The target is a MalT-like TPR region domain-containing protein from Strongyloidea.

Target sequence: MKDADKASKACFELAKAGERLCREGKFHEAIPRFLDALRLGTTNLSTLSAIYCQLGNAYFSVNDMDDAFIYHSYDAVVARLMHDRLGEAKAYGNMGNVKKMKEEFADALDLTRRQLSIASELDDKVS

Starting minibinder sequence: MKDFTKEIKEIIEYAKDPEKNFDKIIKLVEKISDDASDEIIKLLAQILMLASENGNEEYLKLL

Predicted structure:
Amino acid sequence: MKDADKASKACFELAKAGERLCREGKFHEAIPRFLDALRLGTTNLSTLSAIYCQLGNAYFSVNDMDDAFIYHSYDAVVARLMHDRLGEAKAYGNMGNVKKMKEEFADALDLTRRQLSIASELDDKVS
Amino acid sequence: MKDFTKEIKEIIEYAKDPEKNFDKIIKLVEKISDDASDEIIKLLAQILMLASENGNEEYLKLL
């Protein structure tokens, strides 16, 4: 009980430190903080998704497209596990942006289509 | 309670190279996401955290 809460709390605090560094444009410094947060682990899937998203963005910002794709793809997995369709669509969009930067345009188009497919799905639910 | 050990192991192996294997990963995740218990979902997320640190193969032996 308390050990799981302590780990999630410490993970969240490291993630907040990484986020502050990202707001300051210090992406190279933010990455170790997010990686340390992952090593502590968390039982909070929303926190995990946020860490993956911010890691992907930080790696994208330092032009490490391979790692950017990896962490955005992990964010898509967590979003699917959470049934967070908006979060999943966002992850597909981020993965598509990585593919565009790598000039892998067929893959970028496929990921954009997956993002649009979720948007169509959510529009049906609103009806 | 359904047993998704095989699917989880496959997801972790495919997640080592998501550029190649993403379609396989998401299909397996879709298969388990409606029926997996909260404990299995959290275990998979934790294993993905360890895999993201360059394939901690030792963690897979616990499955």

Every structure and binding effect described here is computed, and none has been measured.

Q: What does D34L do to the starting design?

A: The mutant is expected to be a weaker binder, so the starting design remains the current lead. Asp34, in the binder's second helix, only grazes target His83, and leucine finds no lasting partner. So faint a contact does little to explain the decline.

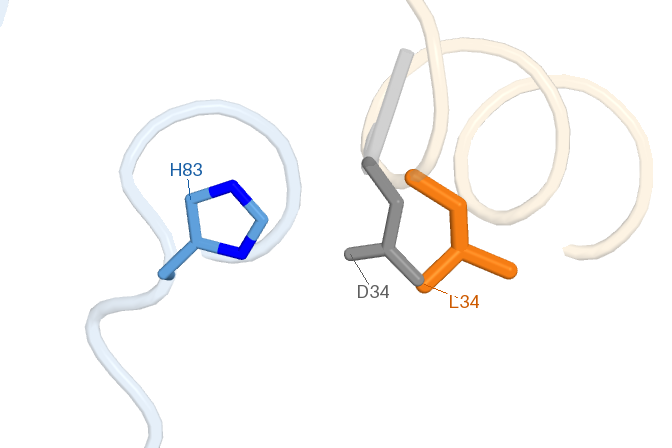
D34L beside target His83, with the old side chain in gray, the new one in orange and the target in blue. Here and below, any dashes link polar atoms that lie close in one sampled model; the discussion ignores those that don't recur across predictions.

Q: How do A15R, E30V, A45K and L48M fare together?

A: A far weaker binder is expected, and the set is dropped. In the current lead, Ala15 meets target Tyr74, Glu30 forms a salt bridge with target Arg80, and binder Leu48 rests on target Val77. Binder Ala45 lies near target Leu45, Leu48 and Tyr52, where a long, charged lysine may fit poorly. The mutant cannot be placed reliably on the target, so its contacts are unknown.

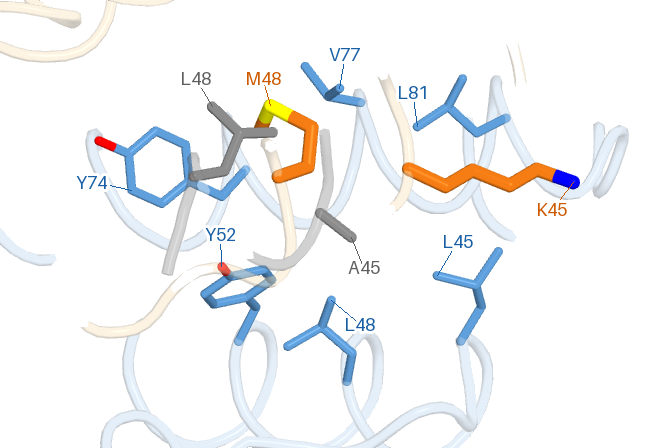
L48M and A45K among target Leu45, Leu48, Tyr52, Tyr74, Val77 and Leu81.

Q: What follows from F22W, S33A, M49Q and E57D?

A: This mutant is expected to be a stronger binder and becomes the current lead. In the second helix, binder Trp22 keeps target Ser73, Tyr92 and Met95, leaves Ala76, and reaches Phe69, Leu111 and Arg114. In the third, binder Gln49 trades some of methionine's packing for a hydrogen bond to the backbone of target Thr42.

Binder Ala33 loses serine's contacts with target Leu81 and His83, binder Asp23 loses its salt bridge to target Arg114, and position 57 stays off the interface. Broader ring packing and the new hydrogen bond may outweigh the losses, but no substitution is tested separately here.

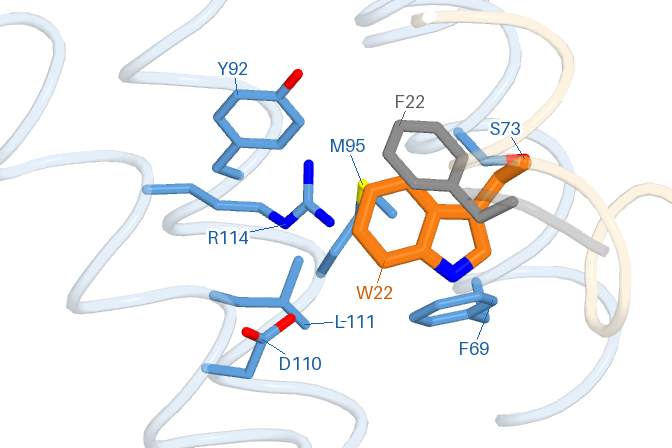
F22W with target Phe69, Ser73, Tyr92, Met95, Leu111 and Arg114.

Q: What happens with I26V, E30K, S52A and E53R?

A: The result is expected to be a much weaker binder, and the current lead stands. Binder Ile26 normally lies against target Ala76, Val77 and Arg80, and binder Ser52 among target Tyr52, Tyr71 and Tyr74. No dependable model of the new complex emerges. Shortening both side chains could loosen the fit, while the charge reversals would put positive groups near target Arg80 and Arg39.

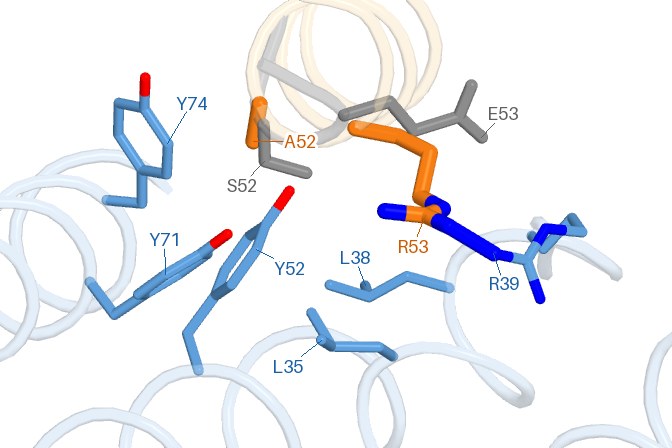
S52A and E53R near target Leu38, Arg39, Tyr52, Tyr71 and Tyr74.

Q: How does the binder respond to E19F, I26N and V29L?

A: It is expected to be far weaker, so none is kept. Binder Phe19, in the loop before the second helix, gains packing but gives up glutamate's salt bridge to target Lys102. Binder Asn26 hydrogen-bonds to target Arg80 but leaves Ala76 and Val77, and binder Leu29 shifts from target Leu81 to Val77. Binder Trp22 also loses target Phe69 and Ser73, suggesting poorer seating of the second helix.

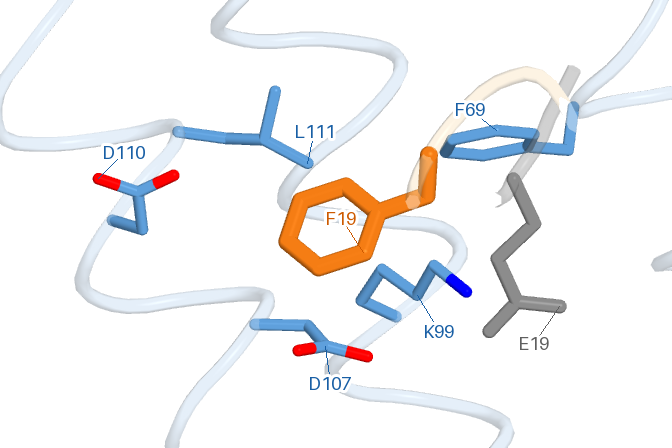
E19F near target Phe69, Lys99, Asp107 and Leu111, with the old binder laid onto the new pose.

Q: What does P18I do alone?

A: It is expected to give a stronger binder and joins the current lead. Proline in this binder loop touches target Ile70 and Tyr74, whereas isoleucine touches Ile70 and Ser73. Farther away, binder Glu53 gains a salt bridge to target Arg39. The branched hydrophobic side chain may suit this surface, or removing proline's backbone constraint may let the binder settle better.

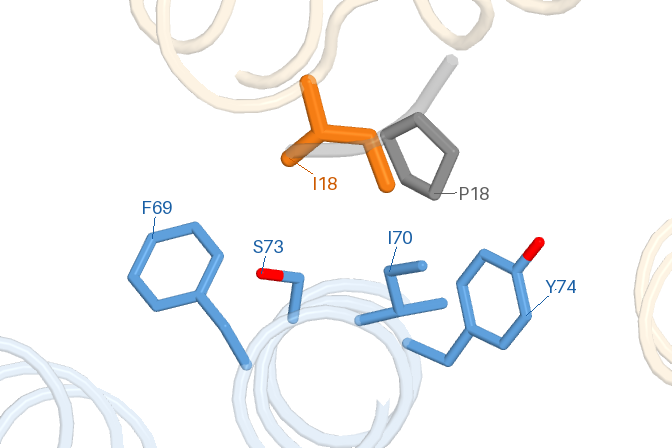
P18I against target Phe69, Ile70, Ser73 and Tyr74.

Q: What if W22F restores the original ring?

A: An about equally strong binder is expected, and the current lead keeps Trp22. Both rings contact target Ser73, Ala76, Val77, Tyr92 and Met95. Tryptophan's hydrogen bond to target Tyr92 disappears, as does the contact of binder Ile41 with target Leu81. The shared packing seems to matter more than either.

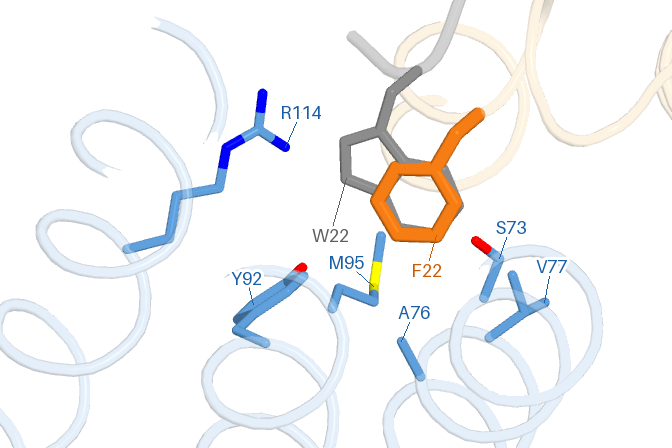
W22F among target Ser73, Ala76, Val77, Tyr92 and Met95.

Q: Where do I18Q, E30R, A33I and Q49A take the design?

A: The mutant is expected to be a far weaker binder and is set aside. Its position on the target is uncertain, leaving only the old contacts as a guide. Binder Ala49 could not supply glutamine's side-chain hydrogen bond to target Thr42, and binder Arg30 would face target Arg80. Binder Gln18 would bring polarity to target Ile70, while binder Ile33 might crowd target Leu81.

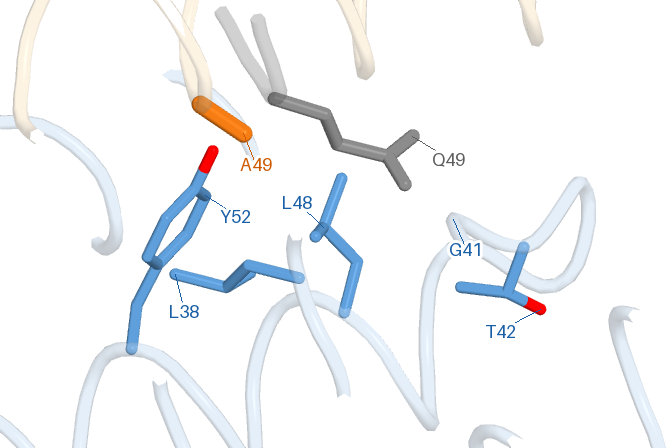
Q49A beside target Leu38, Gly41, Thr42, Leu48 and Tyr52.

Q: How does W22F fare alongside I26M and K31E?

A: Together they are expected to make a stronger binder, and all three enter the current lead. Where binder Ile26 touches only target Arg80, Met26 reaches Ala76, Val77, Arg80 and Glu88, with a backbone hydrogen bond to Arg80. Binder Phe22 retains most of tryptophan's packing, and position 31 has no stable target partner before or after. Since W22F alone changes little, the long, flexible methionine is a plausible source of the gain, though K31E cannot be excluded.

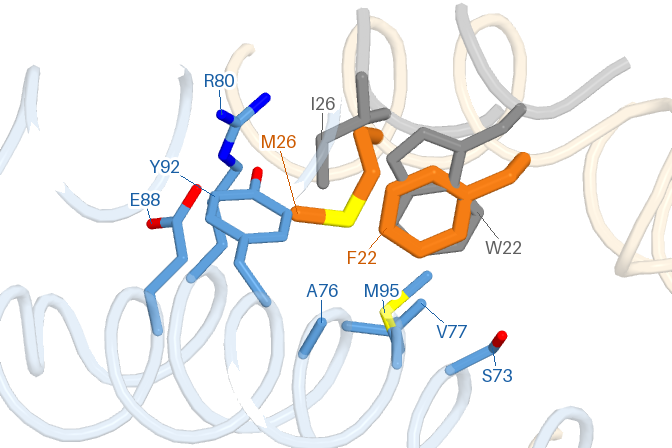
W22F and I26M with target Ala76, Val77, Arg80, Glu88, Tyr92 and Met95.

Q: What comes of I18L, E30P, L48T and Y59V?

A: A much weaker binder is expected, leaving the current lead unchanged. Binder Pro30 loses the salt bridge to target Arg80 and may distort the second helix. Binder Thr48 hydrogen-bonds to target Tyr52 but no longer reaches Val77. These look the likelier causes, because binder Leu18 keeps isoleucine's partners and position 59 remains out of contact.

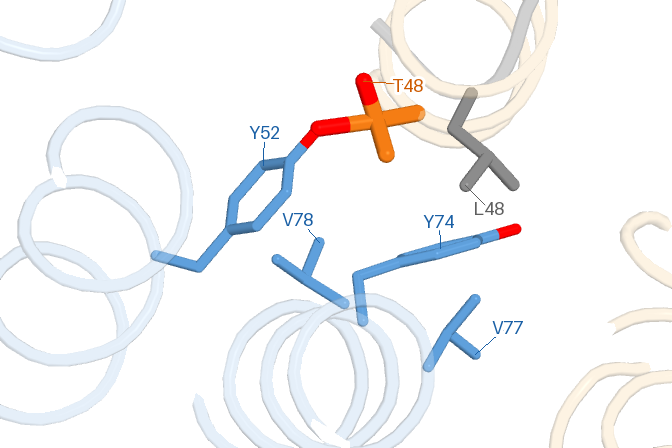
L48T near target Tyr52, Tyr74, Val77 and Val78.

Q: What is the effect of F22D, E30L, S52A and Y59K?

A: This combination is expected to be a far weaker binder and is discarded. No trustworthy bound structure is obtained. Binder Asp22 would put a charge where phenylalanine meets target Ala76, Tyr92 and Met95, which is probably costly. Binder Leu30 could not form a salt bridge with target Arg80, and binder Ala52 lacks the hydroxyl that bonds to target Tyr52.

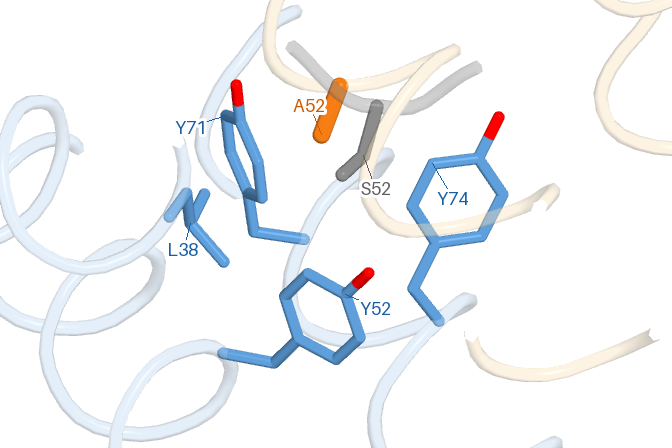
S52A among target Leu38, Tyr52, Tyr71 and Tyr74.

Q: How does a mutant with I18M, E19F, D34S and Q49Y compare?

A: It is expected to be a much weaker binder than the current lead, which stays. Binder Tyr49 abandons the hydrogen bond to target Thr42 and lies against Leu35, Leu38, Arg39 and Tyr71, perhaps because it is too bulky for glutamine's place. Binder Met18 loses target Ile70, binder Phe19 loses the salt bridge to target Lys99, and binder Ser34 holds no contact. Their effects cannot be separated.

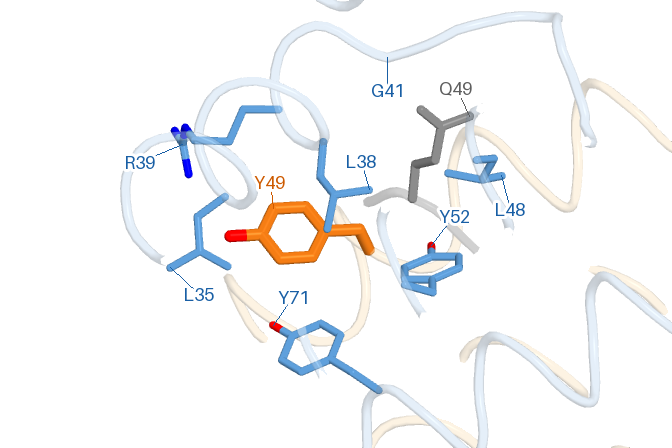
Q49Y with target Leu35, Leu38, Arg39, Gly41, Leu48 and Tyr71.

Q: What do D23E, M26F and E30K bring?

A: The expectation is a far weaker binder, so they are not carried forward. Binder Glu23 keeps the salt bridge to target Arg114 but approaches the like charge of target Asp110. Binder Phe26 loses methionine's contacts with target Ala76 and Val77. Binder Lys30 still touches target Arg80, now with a matching charge and no salt bridge. Binder Asp34 pairs with that arginine instead, apparently without making up the difference.

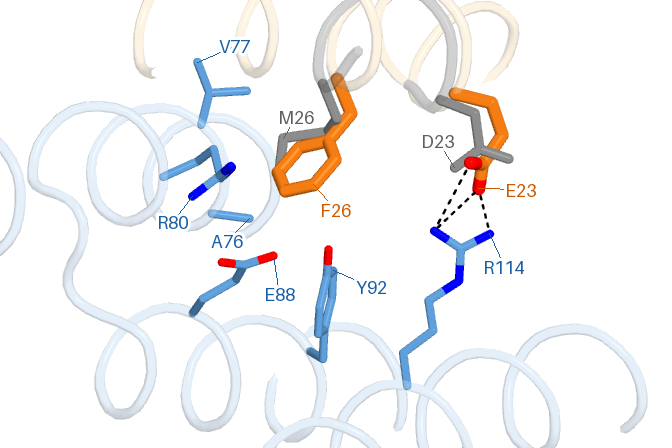
M26F and D23E near target Ala76, Val77, Arg80, Glu88 and Arg114.

Q: What about I25K, A33T, N56F and Y59F?

A: This mutant is expected to be a much weaker binder, and the current lead is retained. The modelled complex is too uncertain to read. Binder Lys25 would bring charge to a hydrophobic contact with target Val77, and binder Thr33 would add bulk beside target Leu81 and His83. Binder Phe56 could not reproduce asparagine's hydrogen bond to target Tyr71. Any of these might contribute.

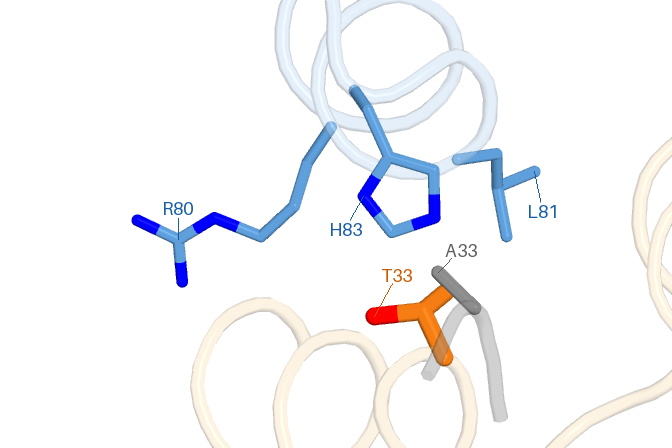
A33T beside target Arg80, Leu81 and His83.

Q: What does E19I do by itself?

A: The binder is expected to be about as strong as before, and Glu19 stays. Isoleucine keeps target Phe69 and adds Ile70. It gives up the salt bridge to target Lys99 but also removes a negative charge near target Glu104, so gains and losses may cancel.

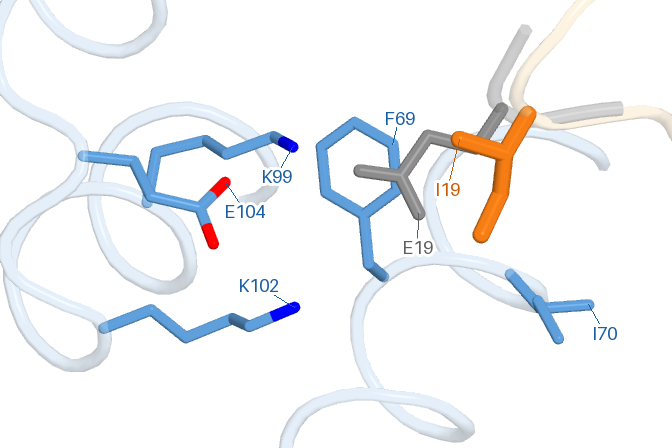
E19I with target Phe69, Ile70, Lys99, Lys102 and Glu104.

Q: How do S52L, N56Y and Y59M play out in the third helix?

A: They are expected to yield a weaker binder and are left out. Binder Leu52 touches target Tyr52, Tyr71 and Tyr74 but lacks serine's hydrogen bonds. Binder Tyr56 loses asparagine's bond and packing with target Tyr71, while position 59 stays uninvolved. This suggests that the target's tyrosines favor small polar partners over added bulk.

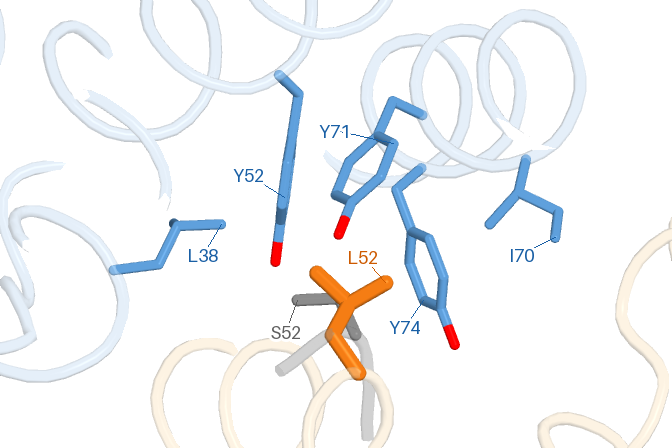
S52L among target Leu38, Tyr52, Ile70, Tyr71 and Tyr74.

Q: What happens when Q49E turns an amide into an acid?

A: A weaker binder is expected, so the current lead keeps Gln49. Glutamate touches the same target residues, Gly41, Thr42 and Leu48, and preserves the hydrogen bond to the Thr42 backbone. Elsewhere, binder Val29 loses target Val77. The local contacts do not explain the result, though partly burying a charge may carry a cost.

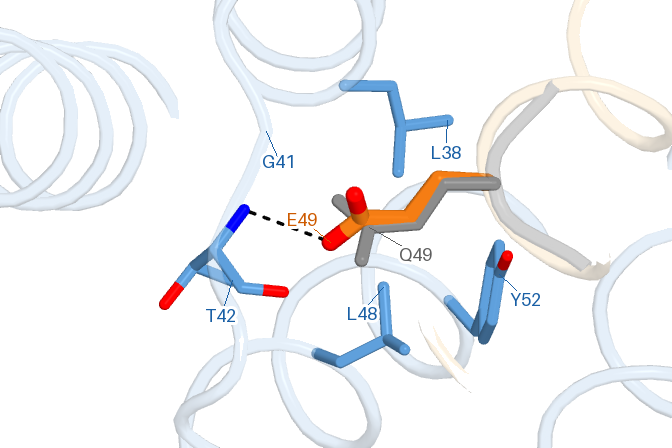
Q49E beside target Gly41, Thr42, Leu48 and Tyr52.

Q: What results from F22D, E30Q, L48V and Q49T?

A: The mutant is expected to be a far weaker binder and is not adopted. It has no reliable predicted placement. Binder Asp22 removes the ring beside target Tyr92 and Met95, and binder Gln30 removes the charge paired with target Arg80. In the third helix, the shorter Val48 and Thr49 may fail to reach target Val77 and Thr42, respectively.

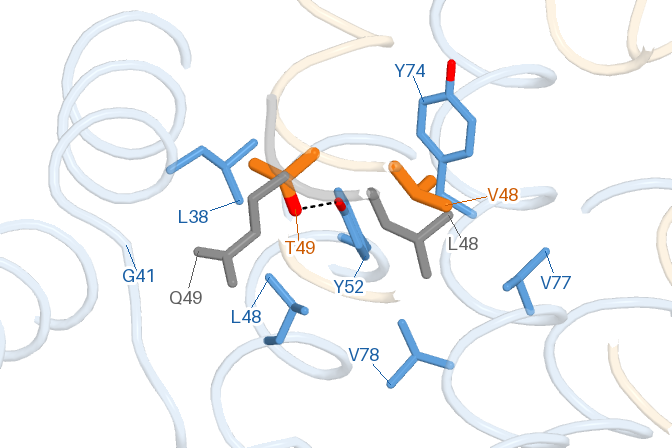
Q49T and L48V near target Gly41, Leu48, Tyr52, Tyr74 and Val77.

Q: How does the design fare with F22L, I25M and Q49I?

A: A binder of similar strength is expected, and the current lead stays. Binder Leu22 keeps only target Met95, and binder Met25 just brushes target Val77. Binder Ile49 loses the hydrogen bond to target Thr42 but nestles against Leu38, Gly41 and Leu48. New packing of binder Glu30 with target Arg80, and of binder Ala51 with target Tyr74, may compensate.

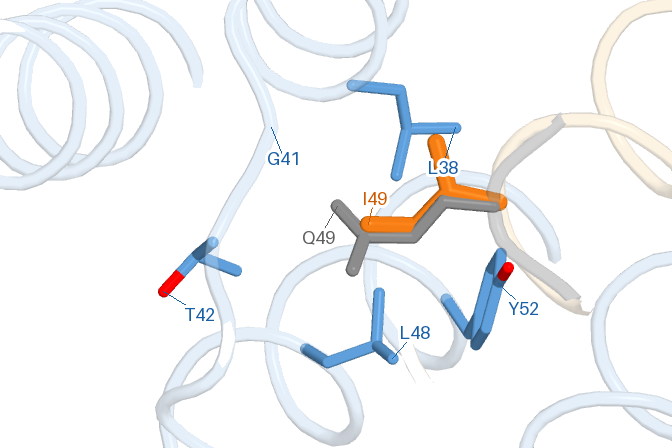
Q49I with target Leu38, Gly41, Thr42, Leu48 and Tyr52.

The best design overall carries P18I, I26M, K31E, S33A, M49Q and E57D, with position 22 back at phenylalanine. It is expected to be a far stronger binder than the starting design, and its interface is predicted with confidence.

Final sequence: MKDFTKEIKEIIEYAKDIEKNFDKIMKLVEEIADDASDEIIKLLAQILQLASENGNDEYLKLL

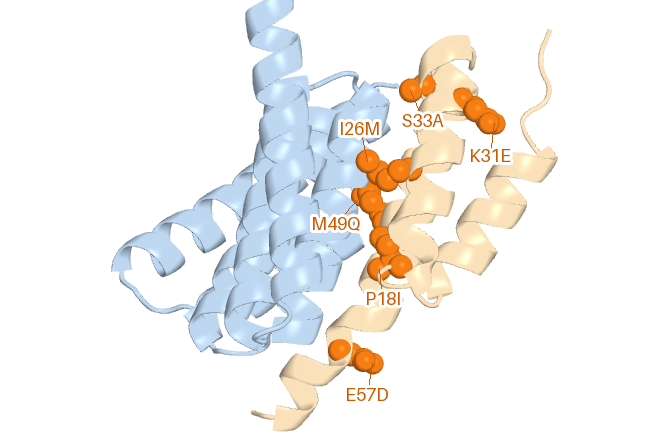
The whole final complex, with the target pale blue, the binder pale orange and side chains that differ from the start as orange spheres.

The predictions favor a binder that lays hydrophobic side chains along the target helix bearing Ile70, Tyr74, Val77 and Leu81. Binder Ile18, Ile25, Met26, Val29, Ile41, Leu44 and Leu48 supply this surface, although only P18I shows its benefit in isolation. Binder position 22 suits a hydrophobic residue facing target Tyr92 and Met95: phenylalanine and tryptophan are comparable, and leucine is tolerated alongside other substitutions.

Around that core, the favored binder pairs Glu30 with target Arg80 and Asp23 with target Arg114, and offers its small polar Ser52 and Asn56 to target Tyr52 and Tyr71. Binder position 49 suits an uncharged side chain such as glutamine, or isoleucine in combination, while position 19 accepts glutamate or isoleucine.

The predictions argue directly against binder Glu49 and Leu34. They also caution against replacing binder Glu30, or placing aspartate at 22, asparagine or phenylalanine at 26, or bulky residues at 52 and 56. Those warnings are less certain, because each comes from mutants with several substitutions.